# A nanobody interface on a DUF4145 domain-containing protein

A helix-borne tyrosine sits at the heart of this site on the target, a DUF4145 domain-containing protein from unclassified Betaproteobacteria. The binder, a nanobody, approaches it with all three CDR loops, while framework residues meet a neighbouring target loop. All structures and binding effects described here come from modelling, and none is an experimental result.

Target sequence: MRSAQNTGSRGVFGDMASLLKHLPHHQEPTALILLKGHLLVEELLRGYIDRKLPNPTAFKHDQFLFAKILMLCRALTPPNVKSWAFDAAKKLNDVRNEIAHELDSPKVKSKLENFISLVEQHAKKSVFPPKERGEARLYMAISDLHNELVHVLHAKES

Starting nanobody: QVQLQESGGGLVQAGGSLRLSCAASGITVSTNDIAWYRQTPGKQRERIAIIIPGLGIYYVDSVKGRFTISRDDAKNTMYLQMNSLIPEDTAVYYCNLQDPGERSMLNFWGRGTQVTVSS

Predicted starting complex, target first:
């Protein structure tokens, strides 16, 4: 059985809540799920860095964006620890960056499907919402990614 | 302290029905994702039913139309009504509660209850 702990985020959802109230109405469920999911994954990654570095305050990880944080997490993880989760986190970030540039971009739809289908392929979960329930698919993909990251990033400590 | 306790499993003849219950303490059922999983020996645990508040209720095809997930908020309890049971439904059934939280998604599991469907 898995459990997760949030290590050291303060005010993150407060800042995101302010940002999210300005999202366009027609994209609110998908964009909200994506941005909240991206923040949850980011918090896991930053918490991992704080645990693995001998002097994490010297790194000042708040000055680096998600892509650099993810790269460091991969570098801190032993190479024999194989997981689809790092690739999925990169695809999640690709979707979030695309939405930030253009909410109605045709690339959003394809990048979203790339992220979701990668998680669905590897997570091997038996319950998947049908394709027309895209928000539920996205939510479950983020949930499955989050749970796999918790497993990978805490495998020796939990 | 969060605890989940399943009950209602047992032996039943094919075509019969069972209702599984999962009482929760230390955490609220109504605001969290709730799910039932099952596991047969030698296979991975399979998510067969889930309620995601605000996003819907979903079932795996093999149980759709026969099983119903529900909750009773006053009793802080989730349920799985299993009708038209077949021998392939024989498994250990687990309730799961996932707190989507603002800072992390925490998973809580029951200990499991055996369901055996005889032919």
């Amino acid at each position: 059985m898995r459990s997760a702990q949030n290590t050291g985020s303060r005010g993150v959802f407060g800042d995101m809540a302010s940002l999210l109230k300005h999202l366009p109405h027609h994209q609110e469920p998908t964009a909200l799920i994506l941005l909240k999911g991206h923040l949850l994954v980011e918090e896991l990654l930053r918490g991992y860095i704080d645990r693995k570095l001998p002097n994490p305050t010297a790194f000042k990880h708040d000055q680096f964006l998600f892509a650099k944080i993810l790269m460091l997490c991969r570098a801190l993880t032993p190479p024999n620890v194989k997981s689809w989760a790092f690739d999925a986190a990169k695809k999640l970030n690709d979707v979030r960056n695309e939405i930030a540039h253009e909410l109605d971009s045709p690339k959003v739809k394809s990048k979203l499907e790339n992220f979701i289908s990668l998680v669905e392929q590897h997570a091997k979960k038996s319950v998947f919402p049908p394709k027309e329930r895209g928000e539920a698919r996205l939510y479950m993909a983020i949930s499955d990614l989050h749970n796999e990251l918790v497993h990978v990033l805490h495998a020796k400590e939990s | 302290q969060v605890q989940l306790q399943e009950s209602g499993g047992g032996l039943v003849q094919a075509g019969g029905s069972l209702r599984l219950s999962c009482a929760a303490s230390g955490i609220t059922v109504s605001t969290n994702d709730i799910a039932w999983y099952r596991q047969t020996p030698g296979k991975q645990r399979e998510r067969i039913a889930i309620i995601i508040p605000g996003l819907g209720i979903y079932y795996v095809d093999s149980v759709k139309g026969r099983f119903t997930i529900s909750r009773d908020d006053a009793k802080n309890t989730m349920y799985l009504q299993m009708n038209s049971l077949i021998p392939e439904d024989t498994a250990v059934y687990y309730c799961n509660l996932q707190d989507p939280g603002e800072r992390s998604m925490l998973n809580f599991w029951g200990r499991g209850t055996q369901v055996t469907v005889s032919s």

Residues are numbered sequentially along each chain, without an antibody numbering scheme. Substitutions are always in the binder, and each mutant is built on and compared with the running best, initially the starting design.

## Around target Tyr139 and Met140

The double mutant D33P/M105L is annotated in the predictions as affinity-enhancing. In CDR1, proline stays against target Tyr139 but gives up the aspartate's hydrogen bond, and binder Gln98 bonds to that tyrosine instead. In CDR3, leucine keeps the methionine's contacts with target Ser143 and His146, losing Leu40 and Tyr139. Removing a charge beside the ring may help, but neither substitution is isolated. Both enter the running best.

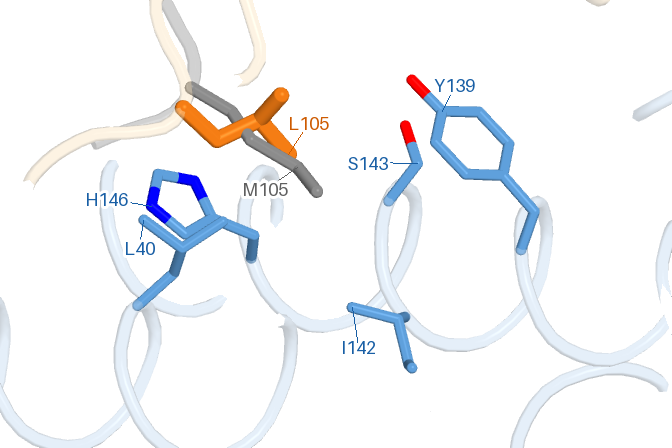
M105L near target Leu40, Tyr139, Ser143 and His146, with the old side chain gray, the new one orange and target residues blue. The close-ups each come from a single predicted structure, whose polar contacts are dashed; the text goes by what most predictions agree on, which may be fewer bonds.

G56E with Y58L, both in CDR2, probably leaves the binder holding the target far less tightly, by the model's estimate. Tyr58 covers target Pro129, Pro130, Arg133, Ala136 and Met140 and hydrogen-bonds to Arg133; leucine keeps only Ala136, moving toward Phe128 and Glu132. Glu56 replaces a glycine that grazes Arg133 and brings its charge close to target Glu132. Lost ring contacts and repulsion could both contribute.

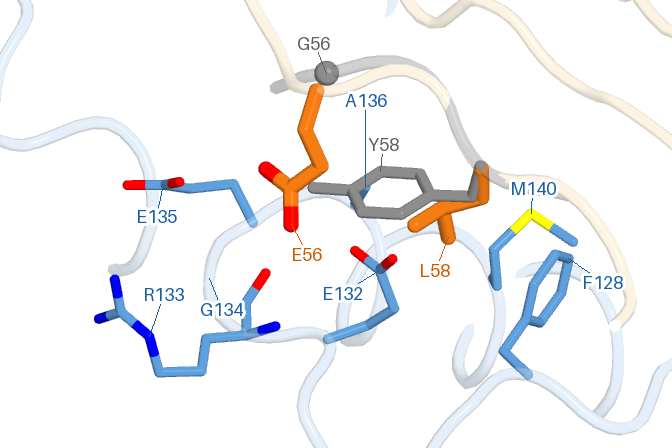
Y58L and G56E near target Phe128, Glu132, Arg133 and Ala136, with the old binder overlaid on the new pose.

With I50K installed, the nanobody is expected to be a far inferior binder. Ile50 of CDR2 lies against target Met140, whereas the lysine mutant cannot be placed reliably. A charge is likely costly on this nonpolar patch.

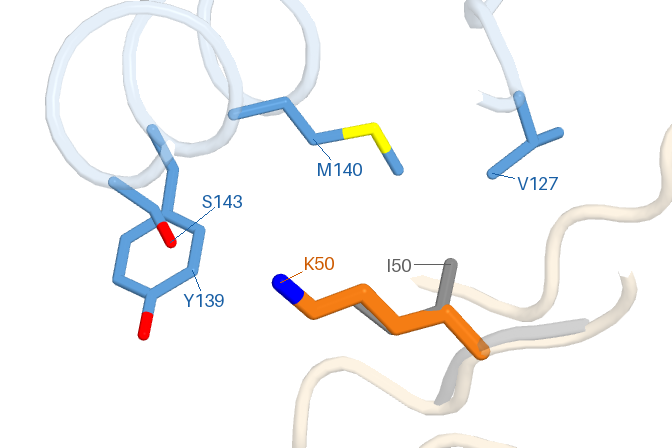
I50K overlaid on the earlier pose, near target Val127 and Met140.

## CDR3 and its neighbours on the target helices

Against the target, Q98Y/L105R is predicted to perform far worse than the running best. Binder Gln98 hydrogen-bonds to target Tyr139 and Ser143, and Leu105 rests on Ser143 and His146. The mutant has no dependable binding geometry, so crowding by the ring and burial of the arginine remain conjectures.

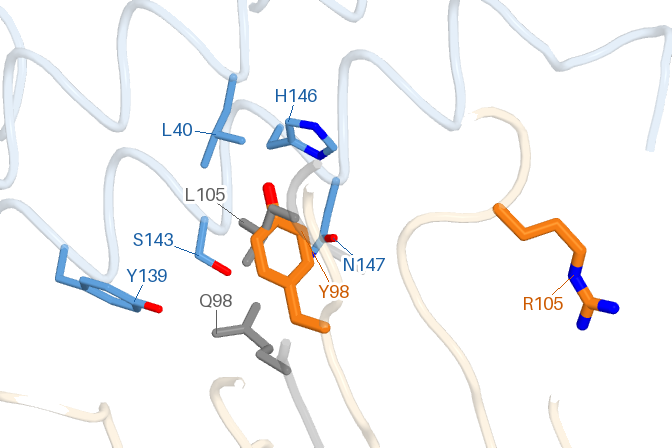
Q98Y and L105R with target Leu40, Tyr139, Ser143, His146 and Asn147.

The modelled interface after P100V is plausibly more stable. The proline's backbone hydrogen-bonds to target Lys36, while valine only brushes Asp15, Lys36, Leu40 and Tyr139. As the binder repositions, its Glu102 backbone bonds to Lys36, and Leu105 trades target Ser143 for Leu40. The benefit may come from letting CDR3 resettle. Val100 joins the running best.

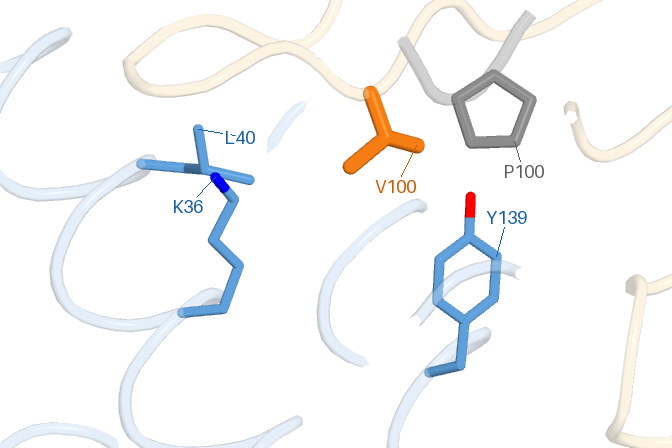
P100V beside target Lys36, Leu40 and Tyr139.

Variant I52R/E102V is annotated as strongly affinity-lowering in the calculations. Ile52 of CDR2 contacts target Tyr139 and Met140, and Glu102 of CDR3 offers its backbone to Lys36. No trustworthy complex emerges for the mutant. Arginine seems ill suited to a nonpolar seat, though valine could also disturb the loop.

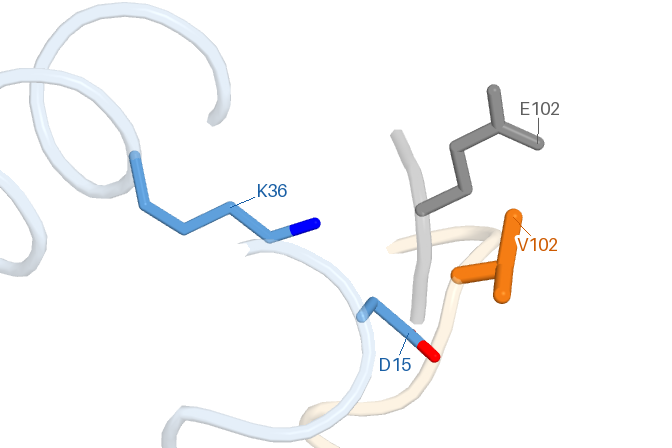
E102V overlaid on the earlier pose, near target Asp15 and Lys36.

Q98E probably leaves the binder with a much looser predicted grip. Glutamate keeps the hydrogen bond to target Tyr139 but loses the one to Ser143, which binder Arg47 picks up. The binder also moves, and the backbones of its Gly101 and Glu102 release target Lys36. In this setting, the new charge appears to unsettle CDR3.

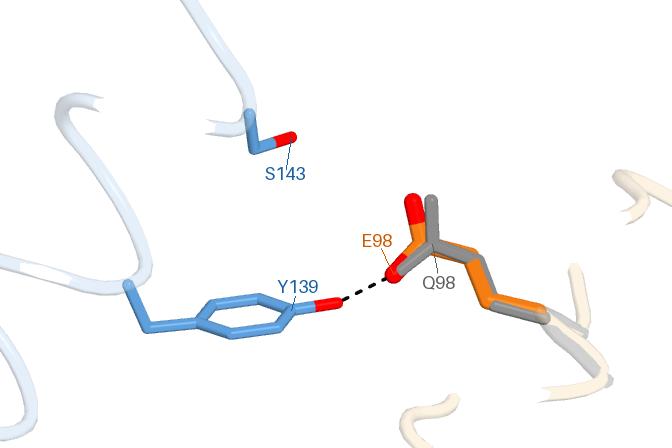
Q98E near target Tyr139 and Ser143, with the old binder overlaid on the new pose.

## The rim near target Thr7 and Leu40

With T28A installed, the nanobody should be an equivalent binder, according to the model. Thr28 of CDR1 only skims target Thr7, and alanine makes no lasting contact, so there seems little to lose. The running best keeps threonine.

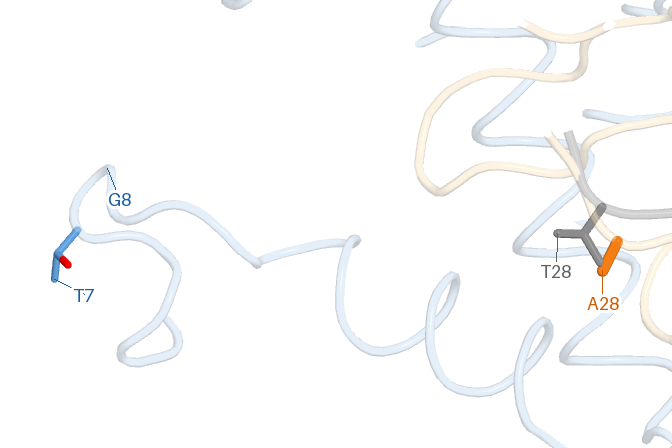
T28A near target Thr7 and Gly8.

The S104V mutant performs on par with the running best in the predictions. Serine and valine at this CDR3 position both make only glancing contact with target Leu40, apparently too little for hydrophobicity to pay. Serine stays.

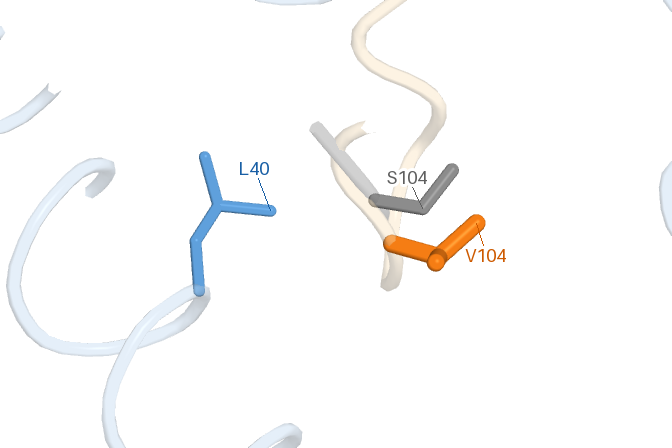
S104V beside target Leu40.

## Target Ser143, His146 and the Val127 loop

After the CDR3 substitutions Q98E, L105F and L106I, the computed interface is plausibly more stable. Phe105 retains the leucine's contacts with target Leu40 and His146 and adds Ser143. Glu98 keeps both of the glutamine's hydrogen bonds, to Tyr139 and Ser143, and also leans on the tyrosine. Neither residue at 106 has a persistent target contact. Since Q98E alone fares badly, its effect evidently depends on its neighbours; the larger ring may steady the loop, but this is not isolated. All three are carried forward.

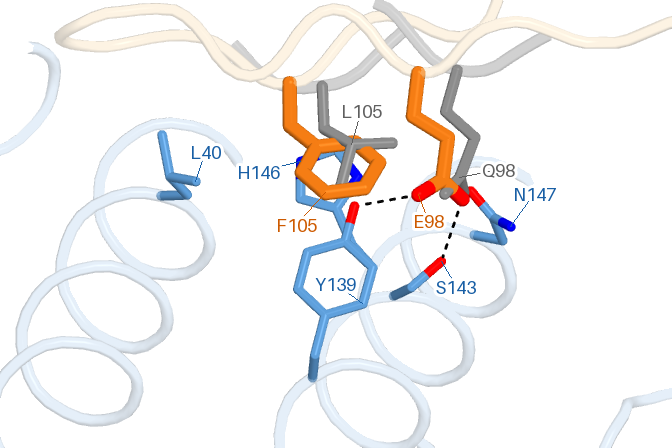
L105F and Q98E with target Leu40, Tyr139, Ser143, His146 and Asn147.

Variant I50S is annotated as affinity-lowering by the model. Ile50 now bridges target Val127 and Met140, whereas serine scarcely reaches Met140. The binder slides, bringing its Lys43 near the like-charged target Lys125. Taken with I50K, this suggests that the position needs nonpolar bulk.

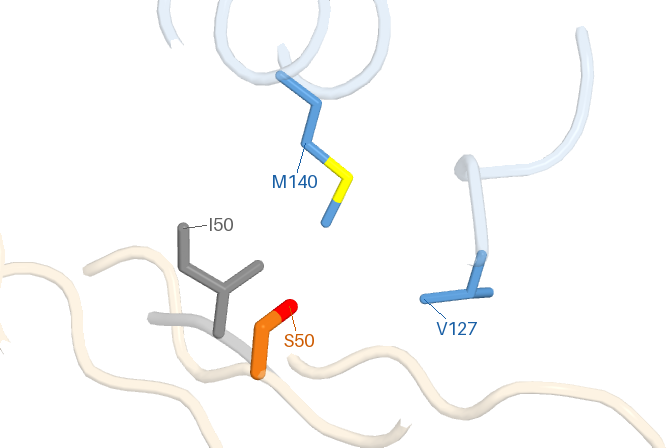
I50S near target Val127 and Met140.

F105S probably leaves the target much less tightly bound, as modelled. Serine abandons the ring's contacts with target Leu40, Ser143 and His146, and instead hydrogen-bonds to the backbone of target Gly11. Binder Glu98 loses its bond to Ser143 too. The new polar contact seems a poor exchange for filling this space.

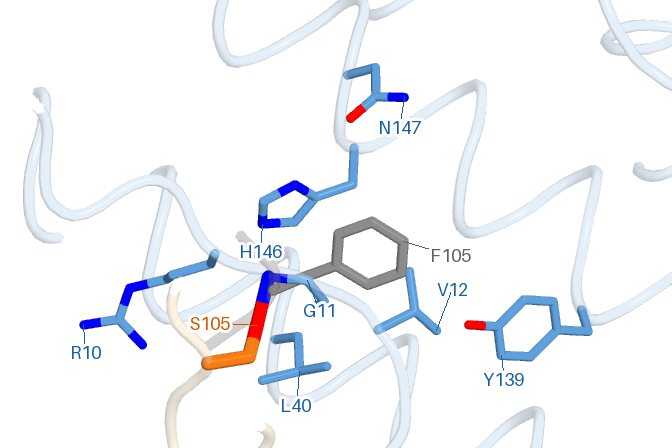
F105S with target Gly11, Leu40, Tyr139 and His146.

With Y58R installed, the design is predicted to be a far inferior binder. The tyrosine spans target Pro129, Pro130, Arg133 and Ala136 and hydrogen-bonds to Arg133, while the mutant finds no convincing placement. Arginine may clash in charge with Arg133 and, like leucine earlier, lacks the aromatic ring.

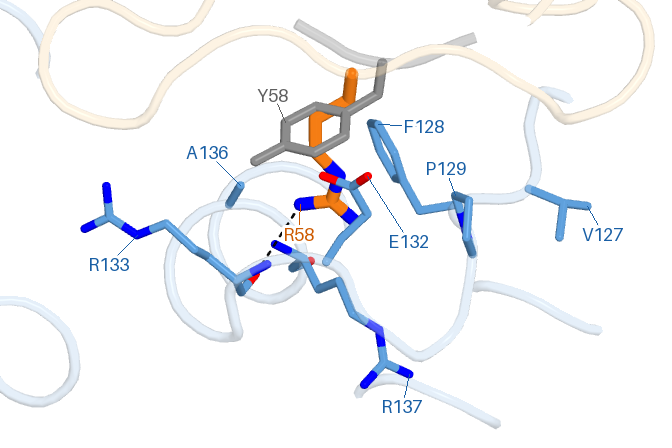
Y58R near target Pro129, Arg133, Ala136 and Arg137.

Against the target, N107R is computed to perform on par with the running best. Asn107 of CDR3 hydrogen-bonds to target Asn147; arginine lies along that residue and bonds to the side chain and backbone of Ser143. Binder Arg47 meanwhile loses its own bond to Ser143, so gains and losses may cancel. Asparagine is retained.

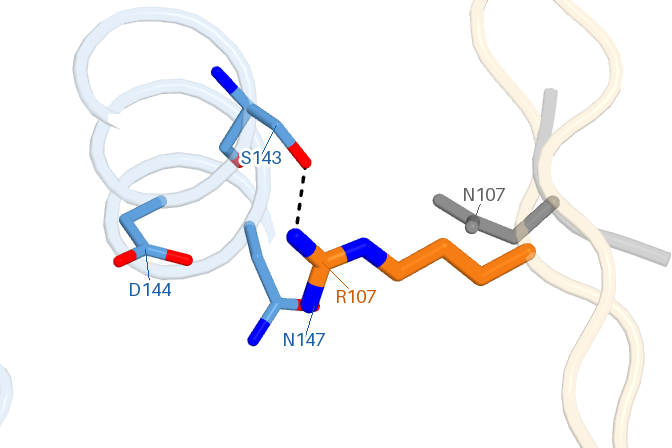
N107R with target Ser143, Asp144 and Asn147.

## The CDR2 tip and the CDR3 flank

The predicted interface after G54H, L55Q and F105M is plausibly much less stable. Leu55 of CDR2 nestles against target Glu28, Glu135 and Ala136, with a backbone hydrogen bond to Arg133; glutamine keeps only faint contacts. His54 brushes target His26, where glycine has no steady partner. Met105 reaches the same residues as phenylalanine, which points toward the CDR2 tip without proving it responsible.

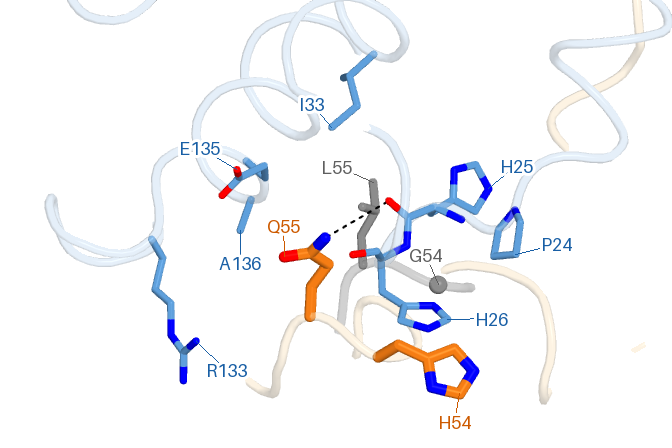
L55Q and G54H near target His26, Arg133, Glu135 and Ala136.

Variant L55N/F105L/N107R is annotated in the modelling as affinity-lowering. Asn55 loses the leucine's backbone bond to target Arg133 and only grazes Glu135 and Ala136. Leu105 keeps target Leu40 and His146 but drops Ser143, while Arg107 exchanges the bond to Asn147 for bonds to Ser143 and His146. Because N107R alone is about neutral, poorer packing at 55, 105 or both is the likelier cause.

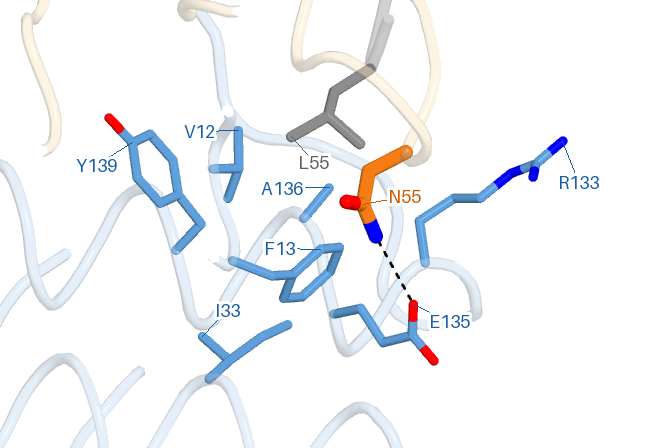
L55N near target Arg133, Glu135 and Ala136.

I52L, V100W and S104Y together probably leave predicted binding far weaker. Leu52 keeps target Tyr139 but exchanges Met140 for Ala136. Trp100 turns the valine's light touches into firm contacts with target Lys36, Leu40 and Tyr139, adds Ile142, and hydrogen-bonds to Lys36 and Tyr139. Tyr104 remains as peripheral as serine. The binder changes position, and these mostly richer contacts do not explain the loss.

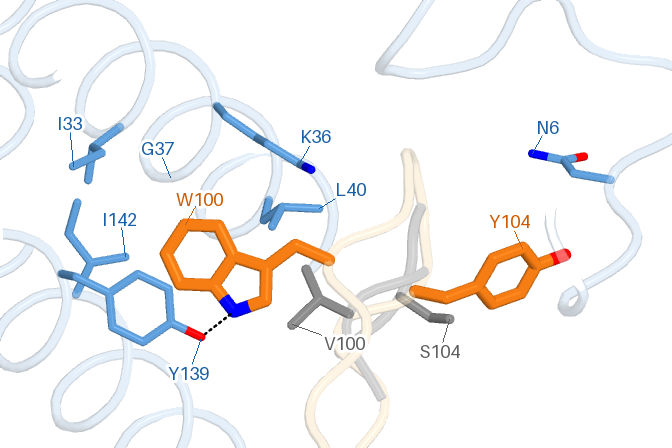
V100W and S104Y near target Asn6, Lys36, Leu40, Tyr139 and Ile142.

## What the target asks of a binder

The best design overall carries D33P, Q98E, P100V, M105F (by way of leucine) and L106I. Its interface is modelled with confidence, and it is predicted to bind far better than the start.

Final nanobody: QVQLQESGGGLVQAGGSLRLSCAASGITVSTNPIAWYRQTPGKQRERIAIIIPGLGIYYVDSVKGRFTISRDDAKNTMYLQMNSLIPEDTAVYYCNLEDVGERSFINFWGRGTQVTVSS

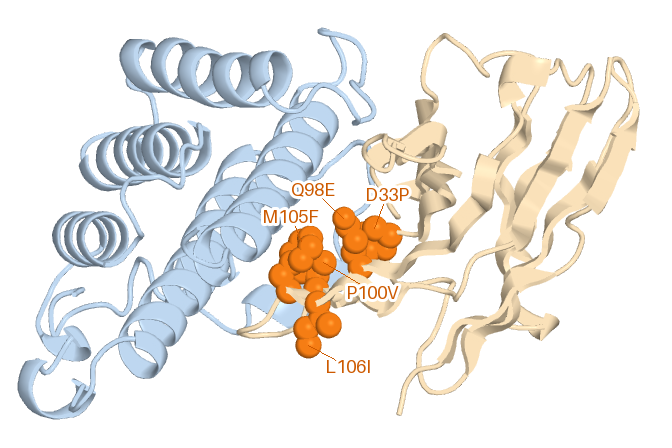
The whole final complex, with the target pale blue, the binder pale orange and side chains that differ from the start as orange spheres.

The predictions favor nonpolar cover around target Val127, Tyr139 and Met140, supplied by binder Pro33, Ile50 and Ile52. They also favor tyrosine at 58 against the target's Pro129 to Arg133 loop, leucine at 55 beside Ala136, and a large hydrophobic residue at 105 against Leu40 and His146. The evidence for 33, 52 and 55 comes only from combined substitutions.

Polar contacts complete the modelled interface. Binder position 98 hydrogen-bonds to target Tyr139 and Ser143, with glutamate favored only alongside Phe105 and Ile106. Valine is preferred to proline at 100, next to the CDR3 backbone that holds target Lys36. Binder Arg47 and Arg103 form salt bridges with target Asp144 and Glu43, though neither is tested by substitution. Positions 28, 104 and 107 tolerate the single changes tried.

The predictions argue against positive charge at 50 or 58 and against serine at 50 or 105. With less certainty, they discourage arginine at 52 or 105, polar residues at 55, and an acid at 56 facing target Glu132. Extra contacts alone are no assurance of better predicted binding.